# Tuning a nanobody against a molybdopterin synthase sulfur carrier

A glycine in a helix is the most distinctive residue of this site: with no side chain, it leaves the neighbouring backbone open to an approaching binder. It belongs to the molybdopterin synthase sulfur carrier subunit from Actinomyces, and the binder is a nanobody. Every structure here, like every gain, loss or tie, is a computational estimate rather than a measurement.

Target sequence: MPPSPETASTAHAESLPETSSESPPETLSVTLRYFAAAAEAAGHPEERLDLPAGTTLAGLREQLAGRDLEMARVIPICSFLVNSVSTPADSLTPLAHGDAVDVLPPFAGG

Starting nanobody: EVQLVESGGGVVQPGGSLRLSCAASGFTIGSYTMYWYRQAAGIERELIAAISNGGSTDYVDSVKGRFTISRDNSENTMYLQMNSLRAEDTGLYYCARLREGGIYEDLEDALIWGQGTLVTVSS

Numbering runs sequentially along each chain, without an antibody scheme. At the start, Thr33 in CDR1 lies against that glycine, target Gly66, and hydrogen-bonds to target Glu62, while binder Tyr35 bonds to the backbone of target Ala65. CDR2 and the framework cover target Leu69, and CDR3 spans target Arg61, Glu62, Arg73, Pro76 and Ile77.

## 1. D58T

With D58T in CDR2, predicted binding is weaker than for the starting design. Binder Asp58 rests against target Leu69 and hydrogen-bonds to its backbone, whereas the threonine variant cannot be placed reliably. Threonine may be unable to reach that backbone in the same way.

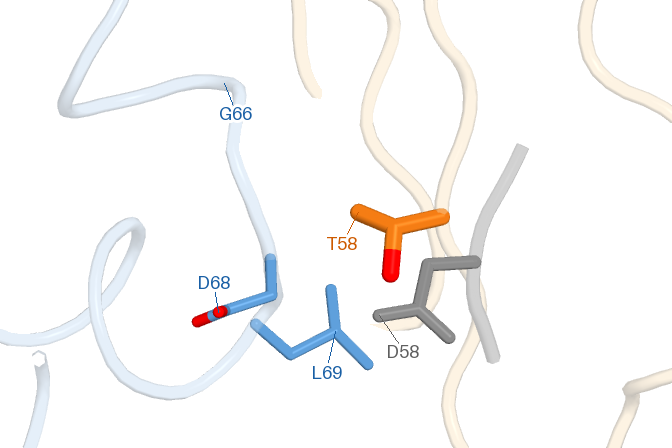
D58T, with the old side chain in gray, the new one in orange, and target Gly66, Asp68 and Leu69 in blue. Dashes in these pictures mark polar contacts in a single prediction; some don't hold up in repeat predictions, and the text doesn't count them.

## 2. E100R and L107V

Together, the CDR3 mutations E100R and L107V are predicted to boost binding greatly, and both are carried forward. Binder Glu100 only grazes target Arg61, but Arg100 bonds to it through its own backbone. Val107 keeps leucine's contacts with target Arg73, Pro76 and Ile77.

Elsewhere, binder Thr33 gains a hydrogen bond to the backbone of target Glu62, and binder Ser52 and Asp58 meet target Gly66 and Asp68, respectively. This suggests the whole nanobody seats more closely, though neither mutation can take the credit alone.

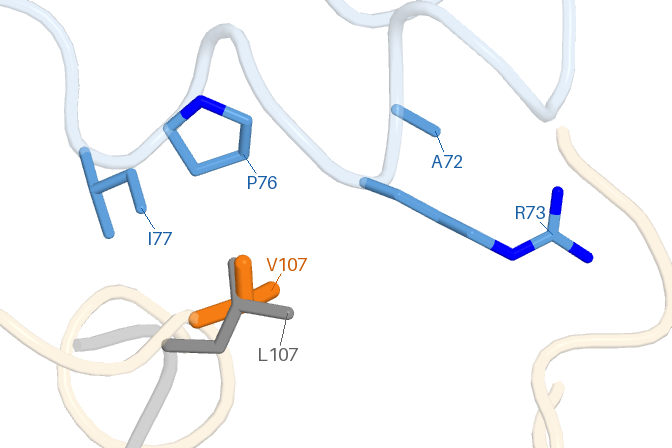
L107V beside target Ala72, Arg73, Pro76 and Ile77.

## 3. S52T and D58L

Predicted affinity falls sharply when CDR2 takes S52T and D58L. In the running best, Ser52 touches target Gly66, and Asp58 bonds to the backbone of target Leu69 despite the like charge of target Asp68 nearby. The variant has no dependable binding mode. Leucine would remove the repulsion but also any side-chain hydrogen bond, and threonine may crowd the helix.

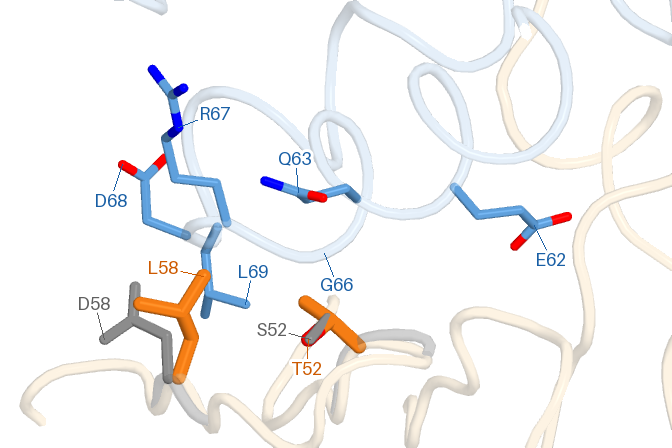
D58L and S52T laid onto the earlier design's pose, near target Gly66, Asp68 and Leu69.

## 4. S52T and V107I

Pairing S52T with V107I gives a much poorer predicted binder, whose position on the target is uncertain. Each mutation adds a carbon at an existing contact: binder Ser52 against target Gly66, and binder Val107 against target Arg73, Pro76 and Ile77. Either spot may lack the room.

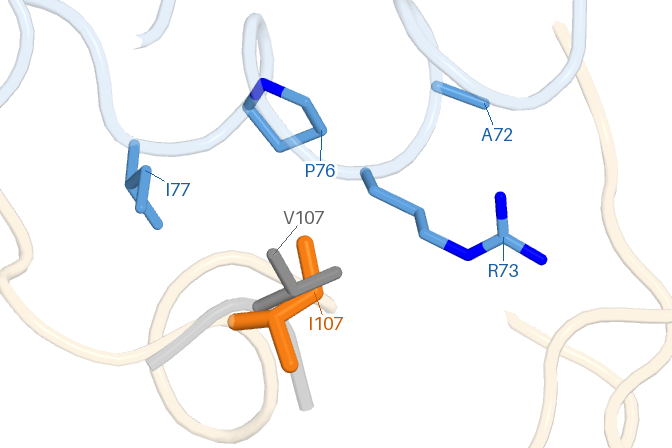
V107I with target Ala72, Arg73, Pro76 and Ile77.

## 5. L98K and Y104H

The CDR3 variant carrying L98K and Y104H is predicted to bind far worse. Binder Leu98 nestles among target Arg61, Glu62 and Pro76, while binder Tyr104 merely brushes target Pro76, Ile77 and Pro106. No trustworthy complex emerges. A positive charge beside Arg61 is a plausible culprit, but the histidine's effect is not separated out.

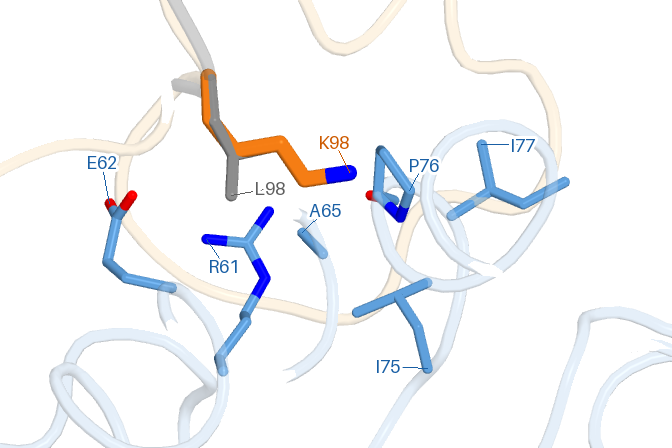
L98K superimposed on the earlier design's pose, among target Arg61, Glu62 and Pro76.

## 6. L98W

On its own, L98W is predicted to diminish binding severely. Leucine's fit against target Arg61, Glu62 and Pro76 gives way to an ill-defined complex. Tryptophan is also hydrophobic, so size and shape probably matter here.

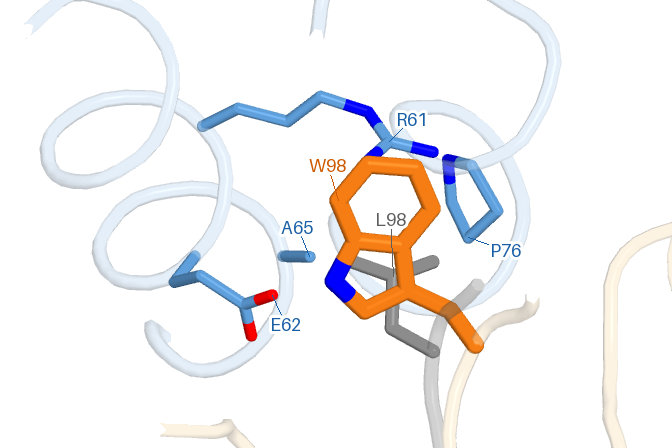
L98W laid onto the earlier design's pose, with target Arg61, Glu62, Ala65 and Pro76.

## 7. L98W and R100W

Combining L98W with R100W leaves predicted binding far weaker than the running best. Neither Leu98's packing nor Arg100's backbone bond to target Arg61 has a clear counterpart, because the variant's placement is unreliable. L98W alone already causes a large drop, and the second tryptophan does not rescue it.

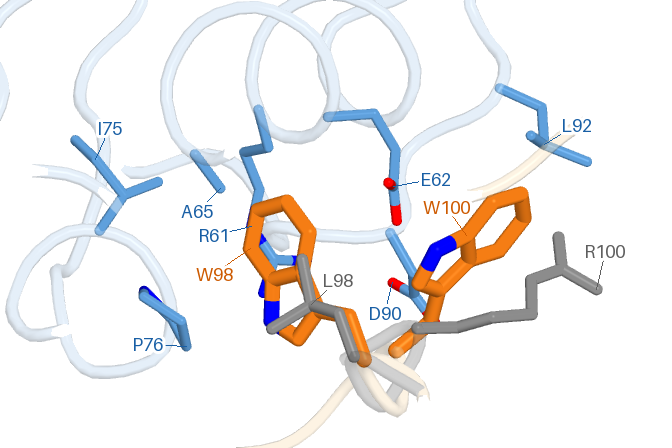
L98W and R100W near target Arg61, Glu62, Pro76 and Asp90.

## 8. S52T and D106R

With S52T and D106R, predicted affinity falls steeply. Binder Ser52 contacts target Gly66, whereas Asp106 in CDR3 hardly reaches target Ile77, and the new contacts are unresolved. Every variant with S52T has fared badly, hinting that an extra methyl fits poorly against the glycine, although the mutation is never tested alone.

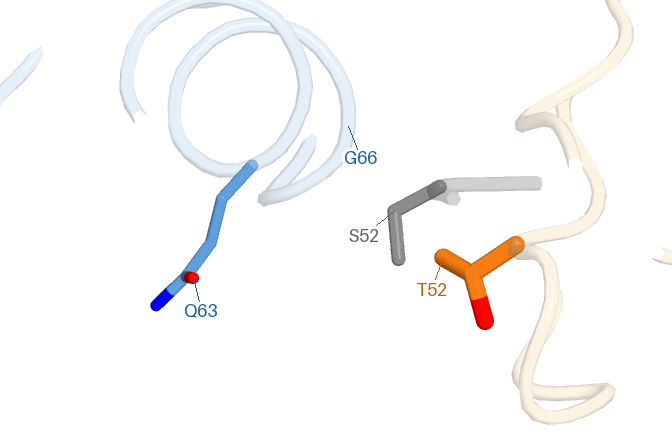
S52T next to target Gln63 and Gly66.

## 9. G54V

Predicted affinity rises with G54V in CDR2, making this the running best. Binder Gly54 has no lasting contact, but valine leans against target Gln63. Its neighbour Asn53 also gains hydrogen bonds to the backbone of target Gly59 and Gln63. Valine probably both adds contact surface and steadies the loop in a shape that suits Asn53.

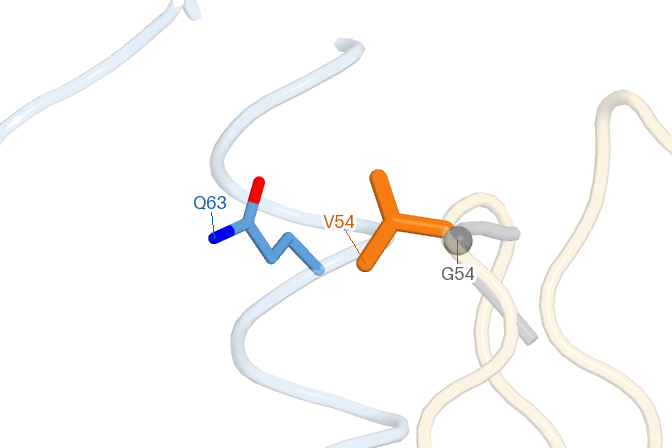
G54V alongside target Gln63.

## 10. L98W

Now made alongside Val54, L98W yields a poorer predicted binder. The tryptophan still touches target Arg61 and Glu62, but trades target Pro76 for Ala89 and Asp90. Binder Tyr32 picks up target Glu62, and binder Arg99 loses its backbone bond to target Arg61. The ring seems too large for leucine's niche, and its new contacts apparently do not compensate.

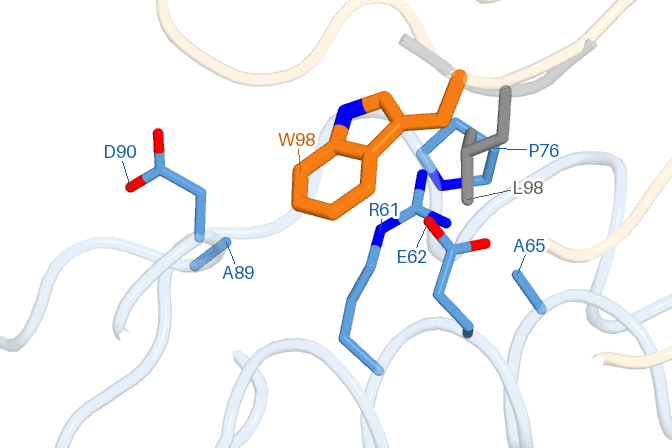
L98W amid target Arg61, Glu62, Pro76, Ala89 and Asp90.

## 11. Y35N

Y35N in CDR1 is predicted to diminish binding greatly. Tyrosine lies against target Ala72 and hydrogen-bonds to the backbone of target Ala65, while the asparagine variant finds no convincing fit. Asparagine can form hydrogen bonds too, but is probably too short to span this gap.

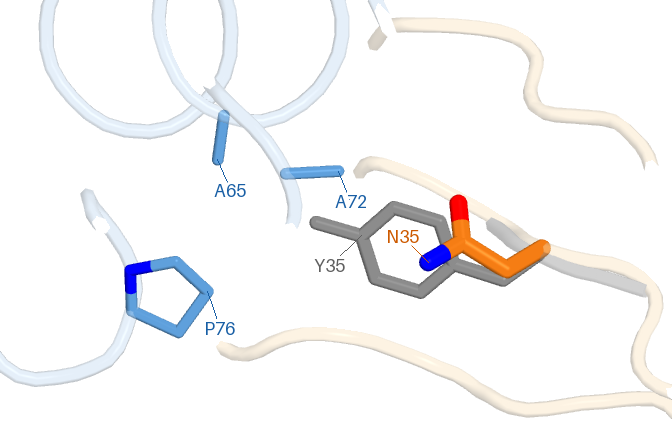
Y35N overlaid on the earlier design's pose, with target Ala65, Ala72 and Pro76.

## 12. G101A and E105L

Predicted binding is essentially unchanged by G101A and E105L in CDR3, so neither is kept. The old residues only skim target Asp90 and Ile77. Ala101 now meets target Ala89 and Asp90, Leu105 meets target Pro106, and binder Tyr32 reaches target Glu62. The contacts do not explain why this extra packing brings no gain.

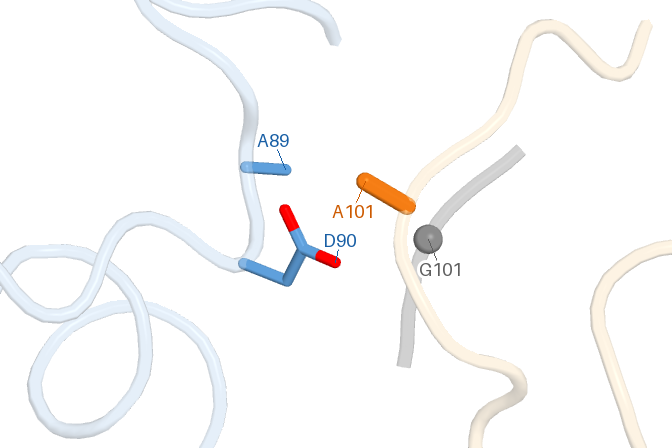
G101A beside target Ala89 and Asp90.

## 13. T33D

The nanobody is predicted to bind much worse with T33D in CDR1. Thr33 sits over target Gly66 and bonds with target Glu62, using both its own backbone and the glutamate's. The variant has no well-defined complex, plausibly because aspartate brings a negative charge beside Glu62 and lacks threonine's hydrogen-donating hydroxyl.

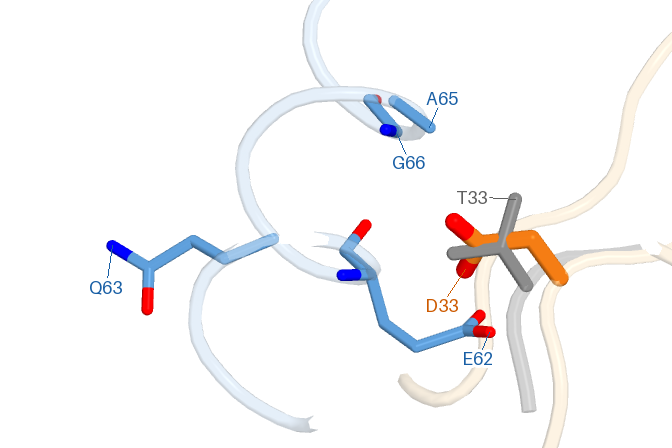
T33D facing target Glu62, Gln63, Ala65 and Gly66.

## 14. Y35K and R100Q

Y35K with R100Q makes predicted binding far weaker. Beforehand, Tyr35 engages target Ala65 and Ala72, and Arg100's backbone bonds to target Arg61; afterwards, the binding mode is uncertain. Glutamine retains that backbone, so losing the aromatic ring is the likelier cause, in line with Y35N, though this pair cannot prove it.

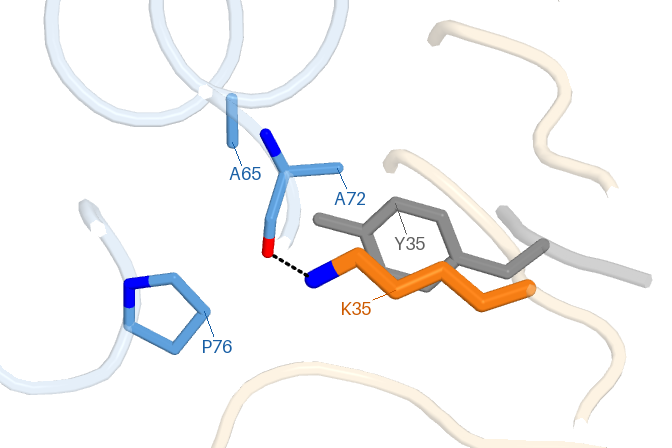
Y35K near target Ala65, Ala72 and Pro76.

## 15. T33V

Predicted affinity falls with T33V. Valine keeps its own backbone bond to target Glu62 and touches target Ala65 and Gly66, but the bond to Glu62's backbone disappears. Binder Asn53 also loses its contact with Glu62 and its bonds to target Gly59 and Gln63. Since valine is nearly threonine's shape, the missing hydroxyl is the likely reason.

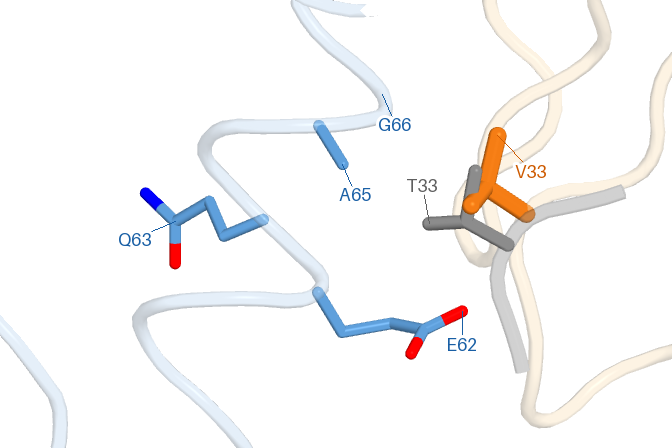
T33V with target Glu62, Gln63, Ala65 and Gly66.

## 16. T33L

T33L produces a far poorer predicted binder. Leucine makes the same contacts as valine and likewise lacks the bond to the backbone of target Glu62. Binder Asn53 lets go of target Gly59 and Glu62, and binder Tyr35 loses its bond to target Ala65. The added bulk may push these neighbours off the helix.

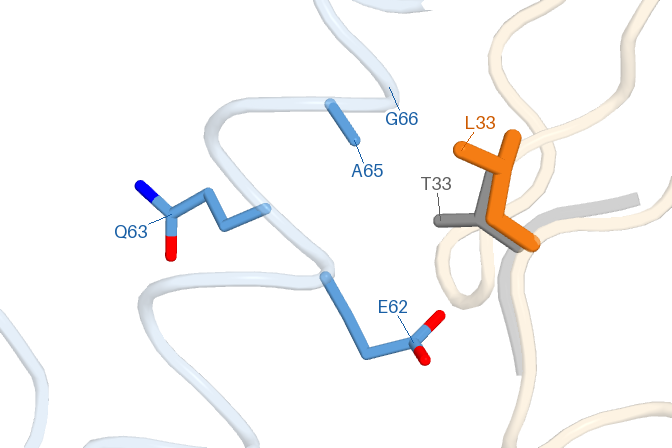
T33L against target Glu62, Gln63, Ala65 and Gly66.

## 17. A50S

Predicted binding is much weaker after A50S in CDR2. Binder Ala50 makes only glancing contact with target Gly66 and Leu69, yet the serine variant cannot be positioned with any certainty. Those contacts do not account for so large an effect, though burying an unpartnered hydroxyl is one possibility.

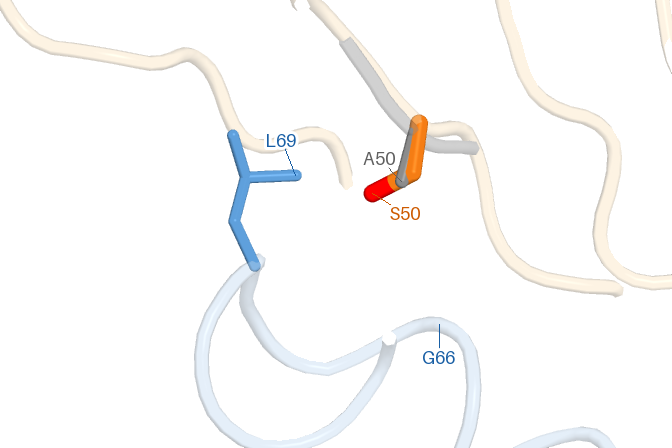
A50S laid onto the earlier design's pose, by target Gly66 and Leu69.

## 18. R100F

R100F leaves predicted affinity about level, and the running best stands. Arg100's backbone bond to target Arg61 goes, as does that of binder Arg99, and phenylalanine scarcely reaches target Asp90. In exchange, the backbone of binder Gly101 bonds to Asp90, while binder Tyr32 and Leu98 gain contact with target Glu62 and Ala65, respectively. These shifts may offset one another, and the arginine side chain itself appears dispensable.

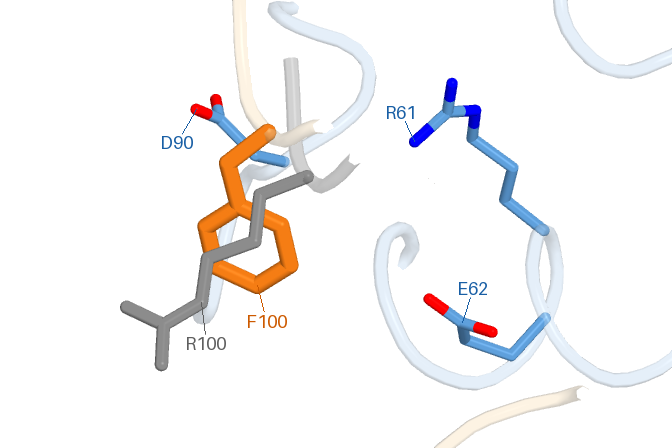
R100F near target Arg61, Glu62 and Asp90.

## The resulting design and what the target wants

The overall best carries E100R, L107V and G54V. It is predicted to bind far better than the starting nanobody, with a confidently modelled interface.

Final nanobody: EVQLVESGGGVVQPGGSLRLSCAASGFTIGSYTMYWYRQAAGIERELIAAISNVGSTDYVDSVKGRFTISRDNSENTMYLQMNSLRAEDTGLYYCARLRRGGIYEDVEDALIWGQGTLVTVSS

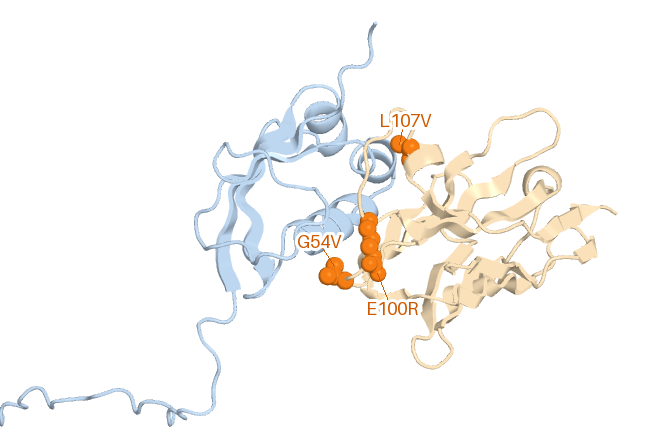
The whole final complex, with the target pale blue, the binder pale orange, and side chains that differ from the start as orange spheres.

The predictions favor a binder that hydrogen-bonds to the target's backbone from Gly59 to Leu69. On the nanobody, that means a small hydroxyl-bearing threonine at 33, a long aromatic tyrosine at 35, and aspartate at 58 despite the nearby target Asp68. Asn53 joins this network when valine at 54 rests against target Gln63. Facing target Gly66, the small Ala50 and Ser52 look best left alone, though the evidence for Ser52 comes only from paired mutations.

Around target Pro76, the predictions favor modest aliphatic side chains: leucine at binder position 98 and valine at 107, the latter introduced only together with Arg100. Position 100 accepts phenylalanine about as well as arginine, and extra packing from 101 and 105 brings no clear predicted benefit. The changes to avoid are losing the hydroxyl or adding bulk or negative charge at 33, removing the ring at 35, and placing serine at 50, threonine at 58 or tryptophan at 98.